Fitting a small helical binder to a putative nitroreductase

The target was a putative NAD(P)H nitroreductase from Pontibacillus, a member of a family of enzymes that use NAD(P)H to reduce nitro compounds; the sequence shown may be one domain of it. The binder was a minibinder of 64 residues. All the structures described here, and all the effects on binding, were computed and not measured in a laboratory.

Target sequence: MELREAILNRRSIRSFKKEEVDVTTIEELLEIARYAPNHKMTQPWRFVLLDRQDQAPLQHLIKSKKALKKGKPVPEQEPLSDDAPSHMLAVIIDVNEKEKVYRDDYGAVSSLIQNFSLLAWEKGIGVVWKTPGFMQDEEMKQLLEVSEHEELVGLLHIGYPAVVPKMKEREPLQSKLRHGLTRDTQ

Starting binder sequence: GMTEEEVIKKAEELIEKLKSYGYPKELARLIFRGAAKKAIRRAERNGEDAEELLKKLEEEKKKL

The two are predicted to dock like this:
């Protein structure tokens, strides 16, 4: 698959087939994806790979946080949906006290995630980068063993696509691109 | 570093918090396990008795 084709055709996948992605494939993709550009080579990322058995309590916590936010009782744990991902990947970043370093590090991790997503797409594997509104809450961090000097960047859902959504068009480049600096033209 | 007594006090506070929110036992115990592992790793880095701390944290977990 050509790089241009992967970039244009990749979709965020939210519905997955039951067939599991081989863990060694995910590891191979991460091995390559970590070659993202990284200012000062801080390599500020780490990962927790979650299979379907690991997903049940995590999904339960997410639903519980949503219910508590709405003033509702914590629900019972439900079985995973038939279209649940093969795996989830918790992406974790070191939090540097220097804001500039943290921002550069976040850019590096985001580049890694995009590398991973494109490499996965080339192999017929779908990914979505989820960022639940409470992913920095103490219970989420405790469940995933995220330390006080770290934070979650997101939860990647990984699996073979069951549904591939249509491409969404982008705004014209011209509305977002300006050439040069201000000039006095007559 | 936190003393063992301070760690156990924090563990008790976490248990009360998890109960007050109404988390089911199994979910609450998984959250507690994550917090306990963090405390154990800190004790190991500080050269403290991590085995004794683990035993005490396992006893606290039974309160969930």
């Amino acid at each position: 698959m050509e790089l241009r084709e992967a970039i244009l055709n990749r979709r965020s996948i939210r519905s997955f087939k039951k067939e599991e992605v081989d863990v060694t494939t995910i590891e191979e993709l991460l091995e390559i994806a970590r070659y993202a550009p990284n200012h000062k080579m801080t390599q500020p990322w780490r990962f927790v790979l979650l299979d379907r058995q690991d997903q049940a309590p995590l999904q339960h916590l997410i639903k519980s946080k949503k219910a508590l936010k709405k003033g509702k009782p914590v629900p019972e744990q439900e079985p995973l949906s038939d279209d649940a991902p093969s795996h989830m990947l918790a992406v974790i970043i070191d939090v540097n006290e220097k804001e500039k370093v943290y921002r550069d590090d976040y850019g590096a991790v985001s580049s890694l995630i995009q590398n991973f997503s494109l490499l996965a797409w080339e192999k017929g594997i779908g990914v979505v980068w989820k960022t639940p509104g409470f992913m920095q809450d103490e219970e989420m961090k405790q469940l995933l063993e995220v330390s006080e000097h770290e934070e979650l960047v997101g939860l990647l859902h990984i699996g073979y696509p069951a549904v591939v959504p249509k491409m969404k068009e982008r705004e014209p480049l011209q509305s977002k691109l300006r050439h040069g600096l201000t000039r006095d033209t007559q | 570093g936190m003393t063992e007594e301070e760690v156990i006090k924090k563990a008790e506070e976490l248990i009360e918090k998890l109960k007050s929110y109404g988390y089911p036992k199994e979910l609450a115990r998984l959250i507690f396990r994550g917090a306990a592992k963090k405390a154990i790793r800190r004790a190991e880095r500080n050269g403290e008795d991590a085995e004794e701390l683990l035993k005490k944290l396992e006893e606290e977990k039974k309160k969930l």

The substitutions below fell in the binder's first helix, in its second helix, in the short loop between them (which holds G22, Y23 and P24), and in a later loop. The starting design had no dependable modelled position on the target. Its side chains could be described by their chemistry, but not by reliable partners. Each round changed the parent sequence, meaning the best design up to that point, and a changed sequence became the new parent only if it was predicted to bind better.

The first round combined L27I, I31V and K38Y, all in the binder's second helix. Predicted affinity fell, and the parent sequence stayed as it was. L27I and I31V exchanged one greasy side chain for another, while K38Y replaced a flexible positive charge with an aromatic ring. Neither the old nor the new sequence settled reliably on the target, so the contacts could not say which change mattered.

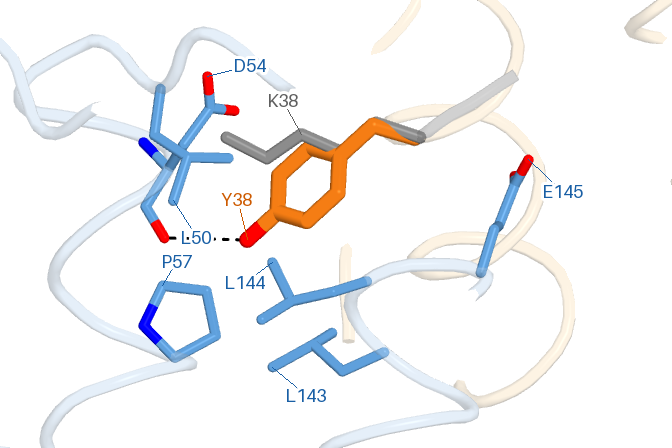
Close-up of K38Y, with the old binder laid onto the new pose: old side chain gray, new one orange, and target residues L50, D54, P57, L143, L144 and E145 blue. The close-ups each come from a single predicted structure, whose polar contacts are dashed; the text follows the consensus of the predictions, so the two can differ.

The second round brought together A35R, K38F and A39V, again in the second helix. The trio was predicted to diminish binding, and none of it was kept. A35R put a long, positively charged side chain where a very small one had been, K38F removed a charge in favor of a greasy ring, and A39V added a little bulk. With no trustworthy placement before or after, the drop had no explanation at the level of contacts.

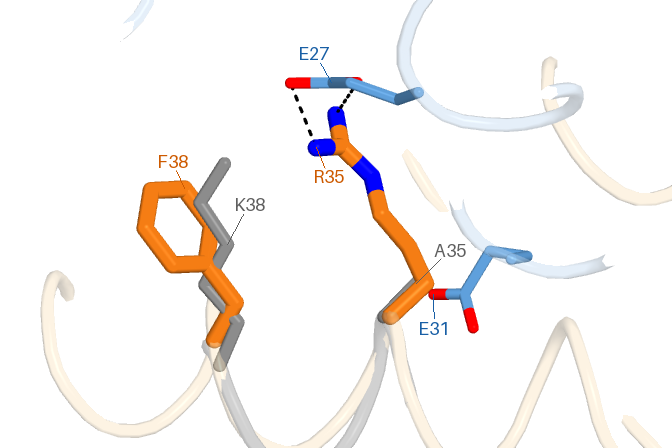
Close-up of A35R and K38F, with the old binder laid onto the new pose and target residues E27 and E31 drawn.

The third round paired G22L, in the loop between the helices, with K37Y in the second helix. It was expected to reduce affinity, so G22 and K37 remained. G22L gave a bare loop position a bulky greasy side chain, and K37Y exchanged a positive charge for a polar aromatic ring. The model remained unsure how either version sat, and the two effects could not be separated.

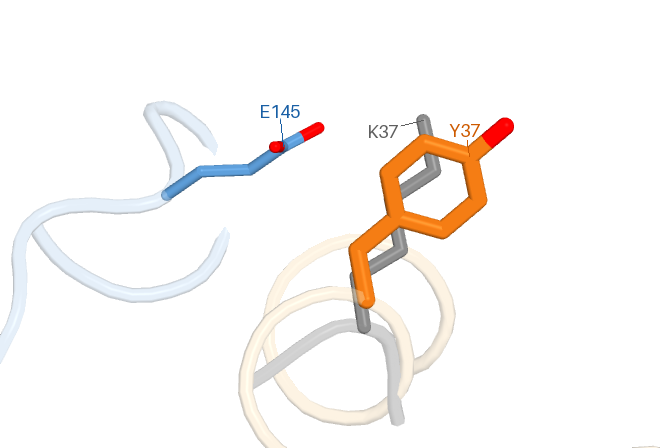
Close-up of K37Y, with target residue E145 drawn.

The fourth round joined Y23R, in the loop, to G34Y in the second helix. Predicted affinity declined and the parent sequence was retained. Y23R gave up an aromatic ring for a positive charge, while G34Y placed a large ring where there had been no side chain at all. Neither residue had a dependable partner on the target in either model, which left the cause open.

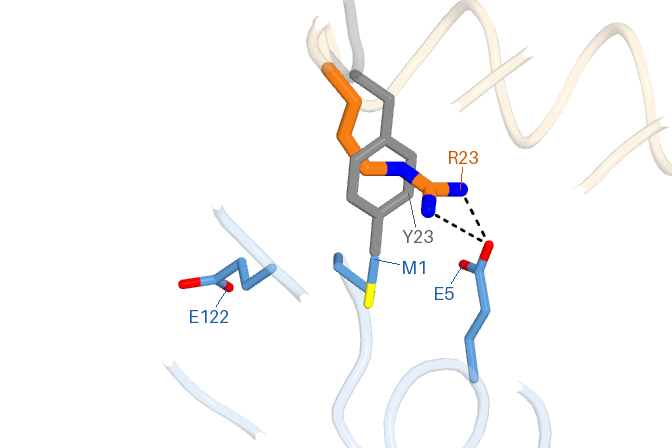
Close-up of Y23R, with the old binder laid onto the new pose and target residues M1, E5 and E122 drawn.

The fifth round made three substitutions: Y23D in the loop, with L27S and I31Y in the second helix. Together they were predicted to weaken binding, and the parent sequence went forward unchanged. Y23D turned an aromatic residue into a negatively charged one, L27S cut a greasy side chain down to a small polar one, and I31Y added a ring. The modelled position was unreliable on both sides of the comparison, so no single change could be blamed.

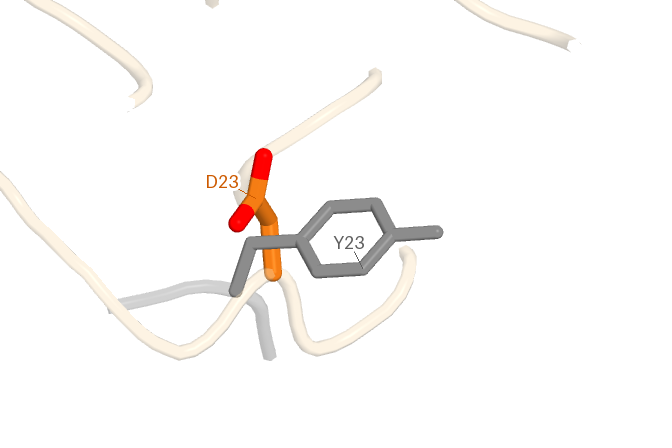
Close-up of Y23D, with the old binder laid onto the new pose; no target residue is close enough to be drawn.

The sixth round combined K17M, in the first helix, with A35V in the second. Lower affinity was expected, and both original residues stayed. K17M kept a long side chain but removed its charge; A35V made a small greasy residue somewhat larger. Because neither sequence had a settled pose, this result said little about either position.

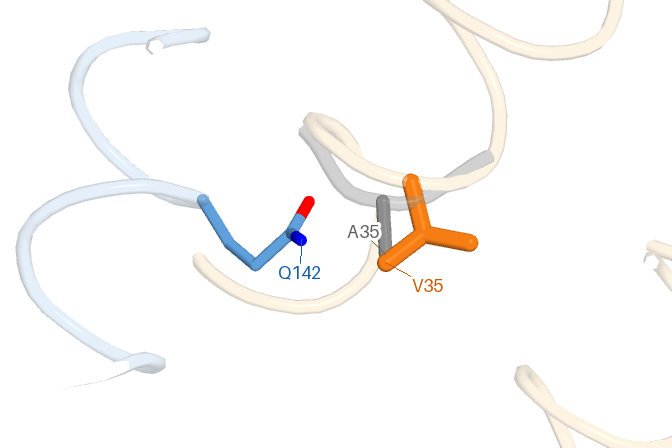
Close-up of A35V, with target residue Q142 drawn.

The seventh round set L27W beside L30G, both in the second helix. Predicted affinity fell, leaving L27 and L30 in place. The first substitution enlarged a greasy side chain into a bulky aromatic one, and the second stripped a greasy side chain away entirely. The two moved in opposite directions in size, and without a reliable placement their effects could not be told apart.

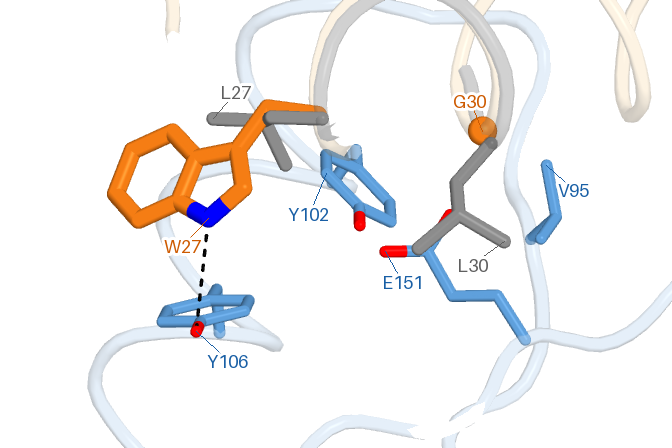
Close-up of L27W and L30G, with the old binder laid onto the new pose and target residues V95, Y102, Y106 and E151 drawn.

The eighth round brought in L14F and Y21W, in the first helix, and K37R in the second. The combination was predicted to diminish binding, and it was not carried forward. L14F and Y21W both increased aromatic bulk, whereas K37R preserved the positive charge. Once more the models offered no firm contacts from which to explain the change.

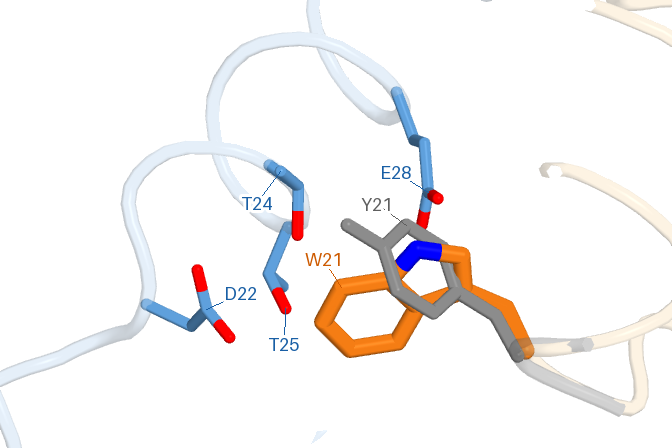
Close-up of Y21W, with the old binder laid onto the new pose and target residues D22, T24, T25 and E28 drawn.

The ninth round coupled Y23L, in the loop, with A35H in the second helix. It was expected to reduce affinity, and the parent sequence held. Y23L removed both the ring and the polar hydroxyl of tyrosine, while A35H introduced a larger, polar ring. How either binder lay on the target was still uncertain, so the reason was too.

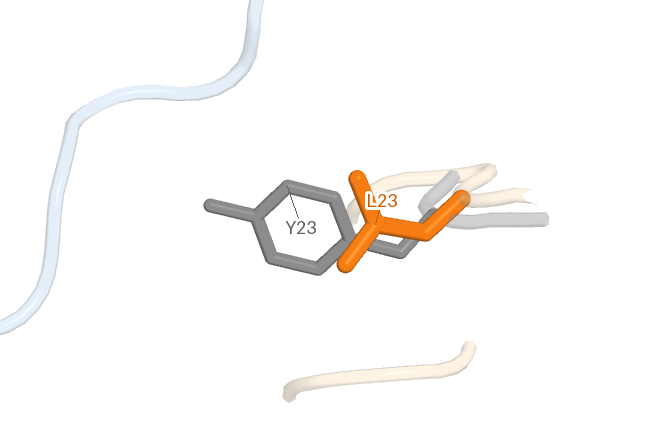
Close-up of Y23L, with the old binder laid onto the new pose; no target residue is close enough to be drawn.

The tenth round joined Y21E, at the end of the first helix, to K38S in the second. Predicted affinity rose by a large margin, and both substitutions entered the parent sequence. The binder now had a modelled position that could be read, yet the new residues themselves did not account for the gain. E21 lay near the target's E139, another negative charge, which should be mildly unfavorable, and S38 made only slight contact with the target's E145. Credit belonged to the pair, with no way to divide it.

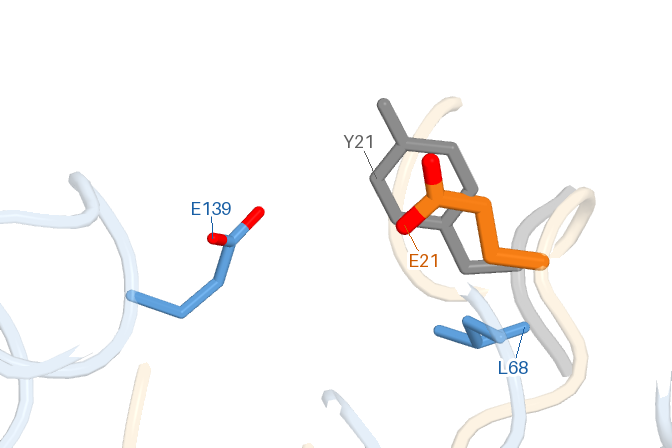
Close-up of Y21E, with target residues L68 and E139 drawn.

The eleventh round combined L18I, in the first helix, with L27V in the second. The pair was predicted to weaken binding severely, so both leucines were kept. In the parent, L18 only grazed the target's E139, but L27 rested against P57, H60 and L61. The changed sequence lost its dependable pose, and those contacts with it. Valine is smaller than leucine, so it may have filled the space beside those three residues less well, though L18I could also have contributed.

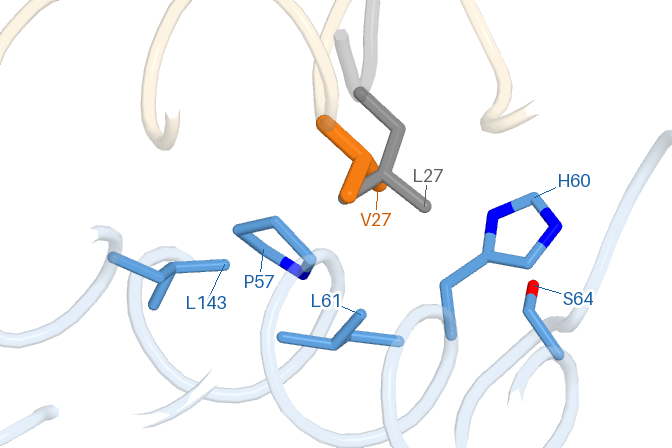
Close-up of L27V, with target residues P57, H60, L61, S64 and L143 drawn.

The twelfth round changed two first-helix residues, K17Y and E21L. Predicted affinity fell, and K17 and E21 stayed. K17 had formed a salt bridge with the target's E139 while lying near K65, a like charge. Y17 instead made a hydrogen bond to E139 and rested against it. L21 touched L68 and no longer set a negative charge near E139, and the binder's Y23 gained contact with V74 and a hydrogen bond to E139. Most of this looks favorable; the clearest loss was the salt bridge, which may have outweighed the gains.

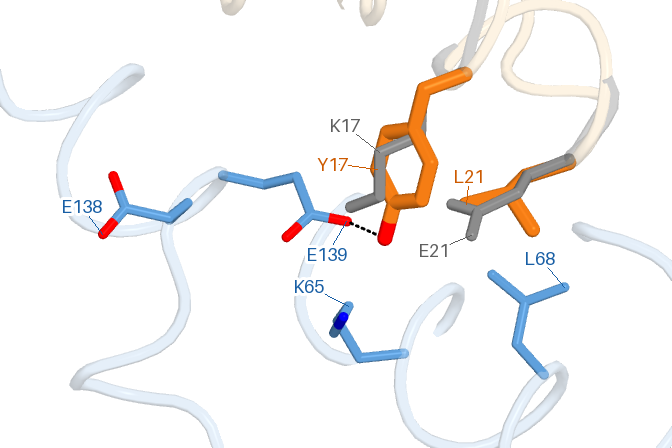
Close-up of K17Y and E21L, with target residues K65, L68, E138 and E139 drawn.

The thirteenth round made L14V and K17L in the first helix and L27H in the second. A large drop in affinity was expected, and the parent sequence was unchanged. Before the substitutions, L14 lay against the target's Q142, K17 paired with E139, and L27 covered P57, H60 and L61. Afterward the model found no reliable placement, and none of these contacts could be counted on. The loss of K17's charge and the more polar side chain at position 27 are both plausible causes, but the round did not separate them.

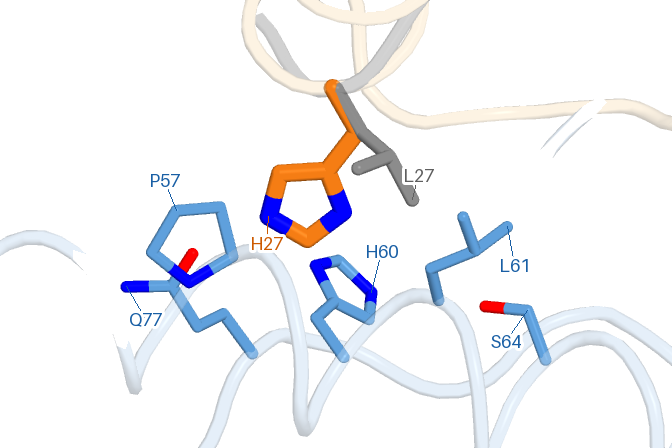
Close-up of L27H, with the variant laid onto the earlier design's pose and target residues P57, H60, L61, S64 and Q77 drawn.

The fourteenth round combined A35F, K37R and S38Q, all in the second helix. The set was predicted to boost binding, and all three substitutions were carried forward. F35 rested against the target's Q142, as A35 had, and R37 kept both the contact and the salt bridge that K37 had made with E145. The clearest difference was at position 38, where slight contact with E145 became fuller and the glutamine side chain formed a hydrogen bond to the backbone of S147. Glutamine is longer than serine and still polar, which may have helped. The binder's I31 lost its contact with Q142, and the gain belonged to the three changes jointly.

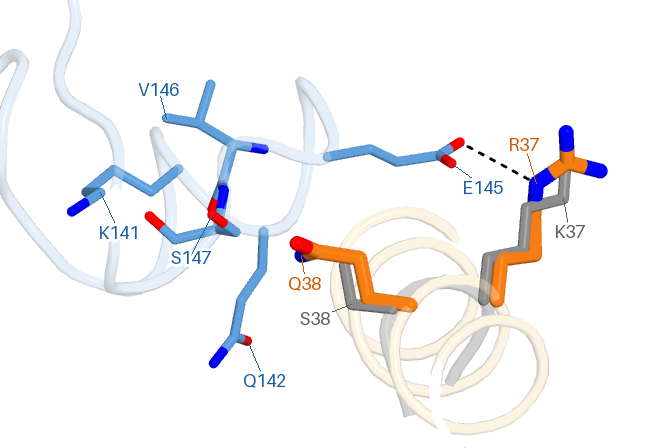
Close-up of S38Q and K37R, with target residues K141, Q142, E145, V146 and S147 drawn.

The fifteenth round made K17M and E21K, in the first helix, and D49N in the later loop. Predicted affinity rose again, and all three became part of the parent sequence. M17 still lay against the target's E139 but gave up the salt bridge. K21 supplied one in its place, where E21 had set like charge beside like, and it kept the contact with L68 despite lying near the positive K65. Y23 gained contact with S64 and V74 and a hydrogen bond to E139, while losing its contact with L68. Position 49 had no steady contact before or after. The reversal of charge at position 21 is a likely contributor, but it was not tested alone.

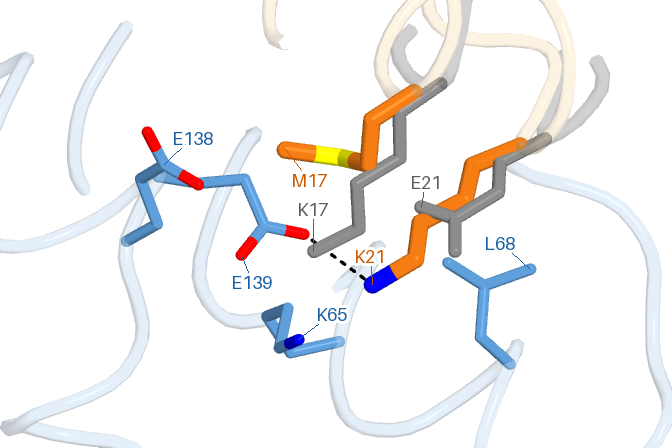
Close-up of E21K and K17M, with target residues K65, L68, E138 and E139 drawn.

That last parent sequence was the best design overall, with a predicted affinity far above that of the starting binder.

Final binder sequence: GMTEEEVIKKAEELIEMLKSKGYPKELARLIFRGFARQAIRRAERNGENAEELLKKLEEEKKKL

Its modelled interface was a confident one. L27, in the second helix, lay against the target's P57, H60 and L61, with L30 also touching P57 and P24 reaching H60 and V74. Y23 touched L61, S64, V74 and E139 and formed a hydrogen bond to E139. Around this greasy center, K21 paired with E139, R37 and R41 with E145, and R42 with E148. F35 rested against Q142 and made a hydrogen bond to it through its own backbone, while the side chain of Q38 formed hydrogen bonds to Q142 and to the backbone of S147.

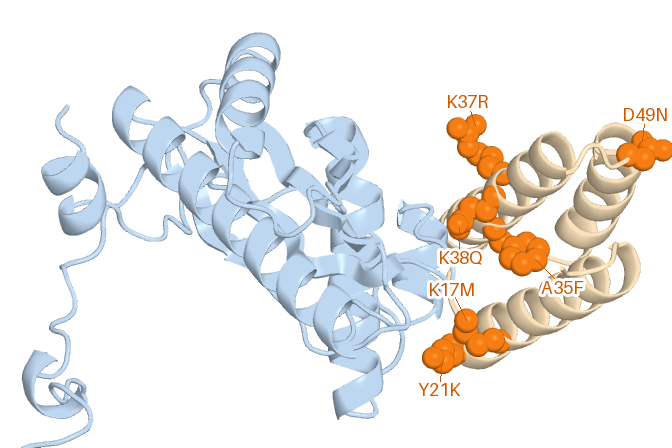
The whole final complex, with the target pale blue, the binder pale orange, and the side chains that differ from the start shown as orange spheres.

Taken together, the predictions favor a binder that places greasy side chains over the target's P57, H60 and L61 and positive ones beside its glutamates E139, E145 and E148. Position 27 is the center of the first group, and leucine is the choice to keep: isoleucine, valine, serine, histidine and tryptophan all came with lower predicted affinity, though always alongside other changes. At position 23, the predictions favor tyrosine, which offers both a ring and a polar group; arginine, aspartate and leucine fared worse, again in company.

For the charged rim, they favor lysine at position 21 and arginine at 37, 41 and 42, although 41 and 42 were never varied. K37R appeared in one losing set and one winning set, so its own value is unsettled. Methionine at 17 seems acceptable when lysine at 21 takes over the pairing with E139; in an earlier combination without that lysine, it came with a loss. At position 38 a polar side chain, glutamine above all, looks better suited than phenylalanine or tyrosine, and at 35 phenylalanine was part of a gain where arginine, valine and histidine were not.

What the predictions advise against is trimming the greasy center, making it polar, or leaving E139 without a positive partner. A negative charge facing these glutamates also looks like a poor choice in principle, although E21 arrived with a large predicted gain that its contacts never explained. The losses seen before the binder had a dependable pose deserve the least weight, since no contact could be tied to them.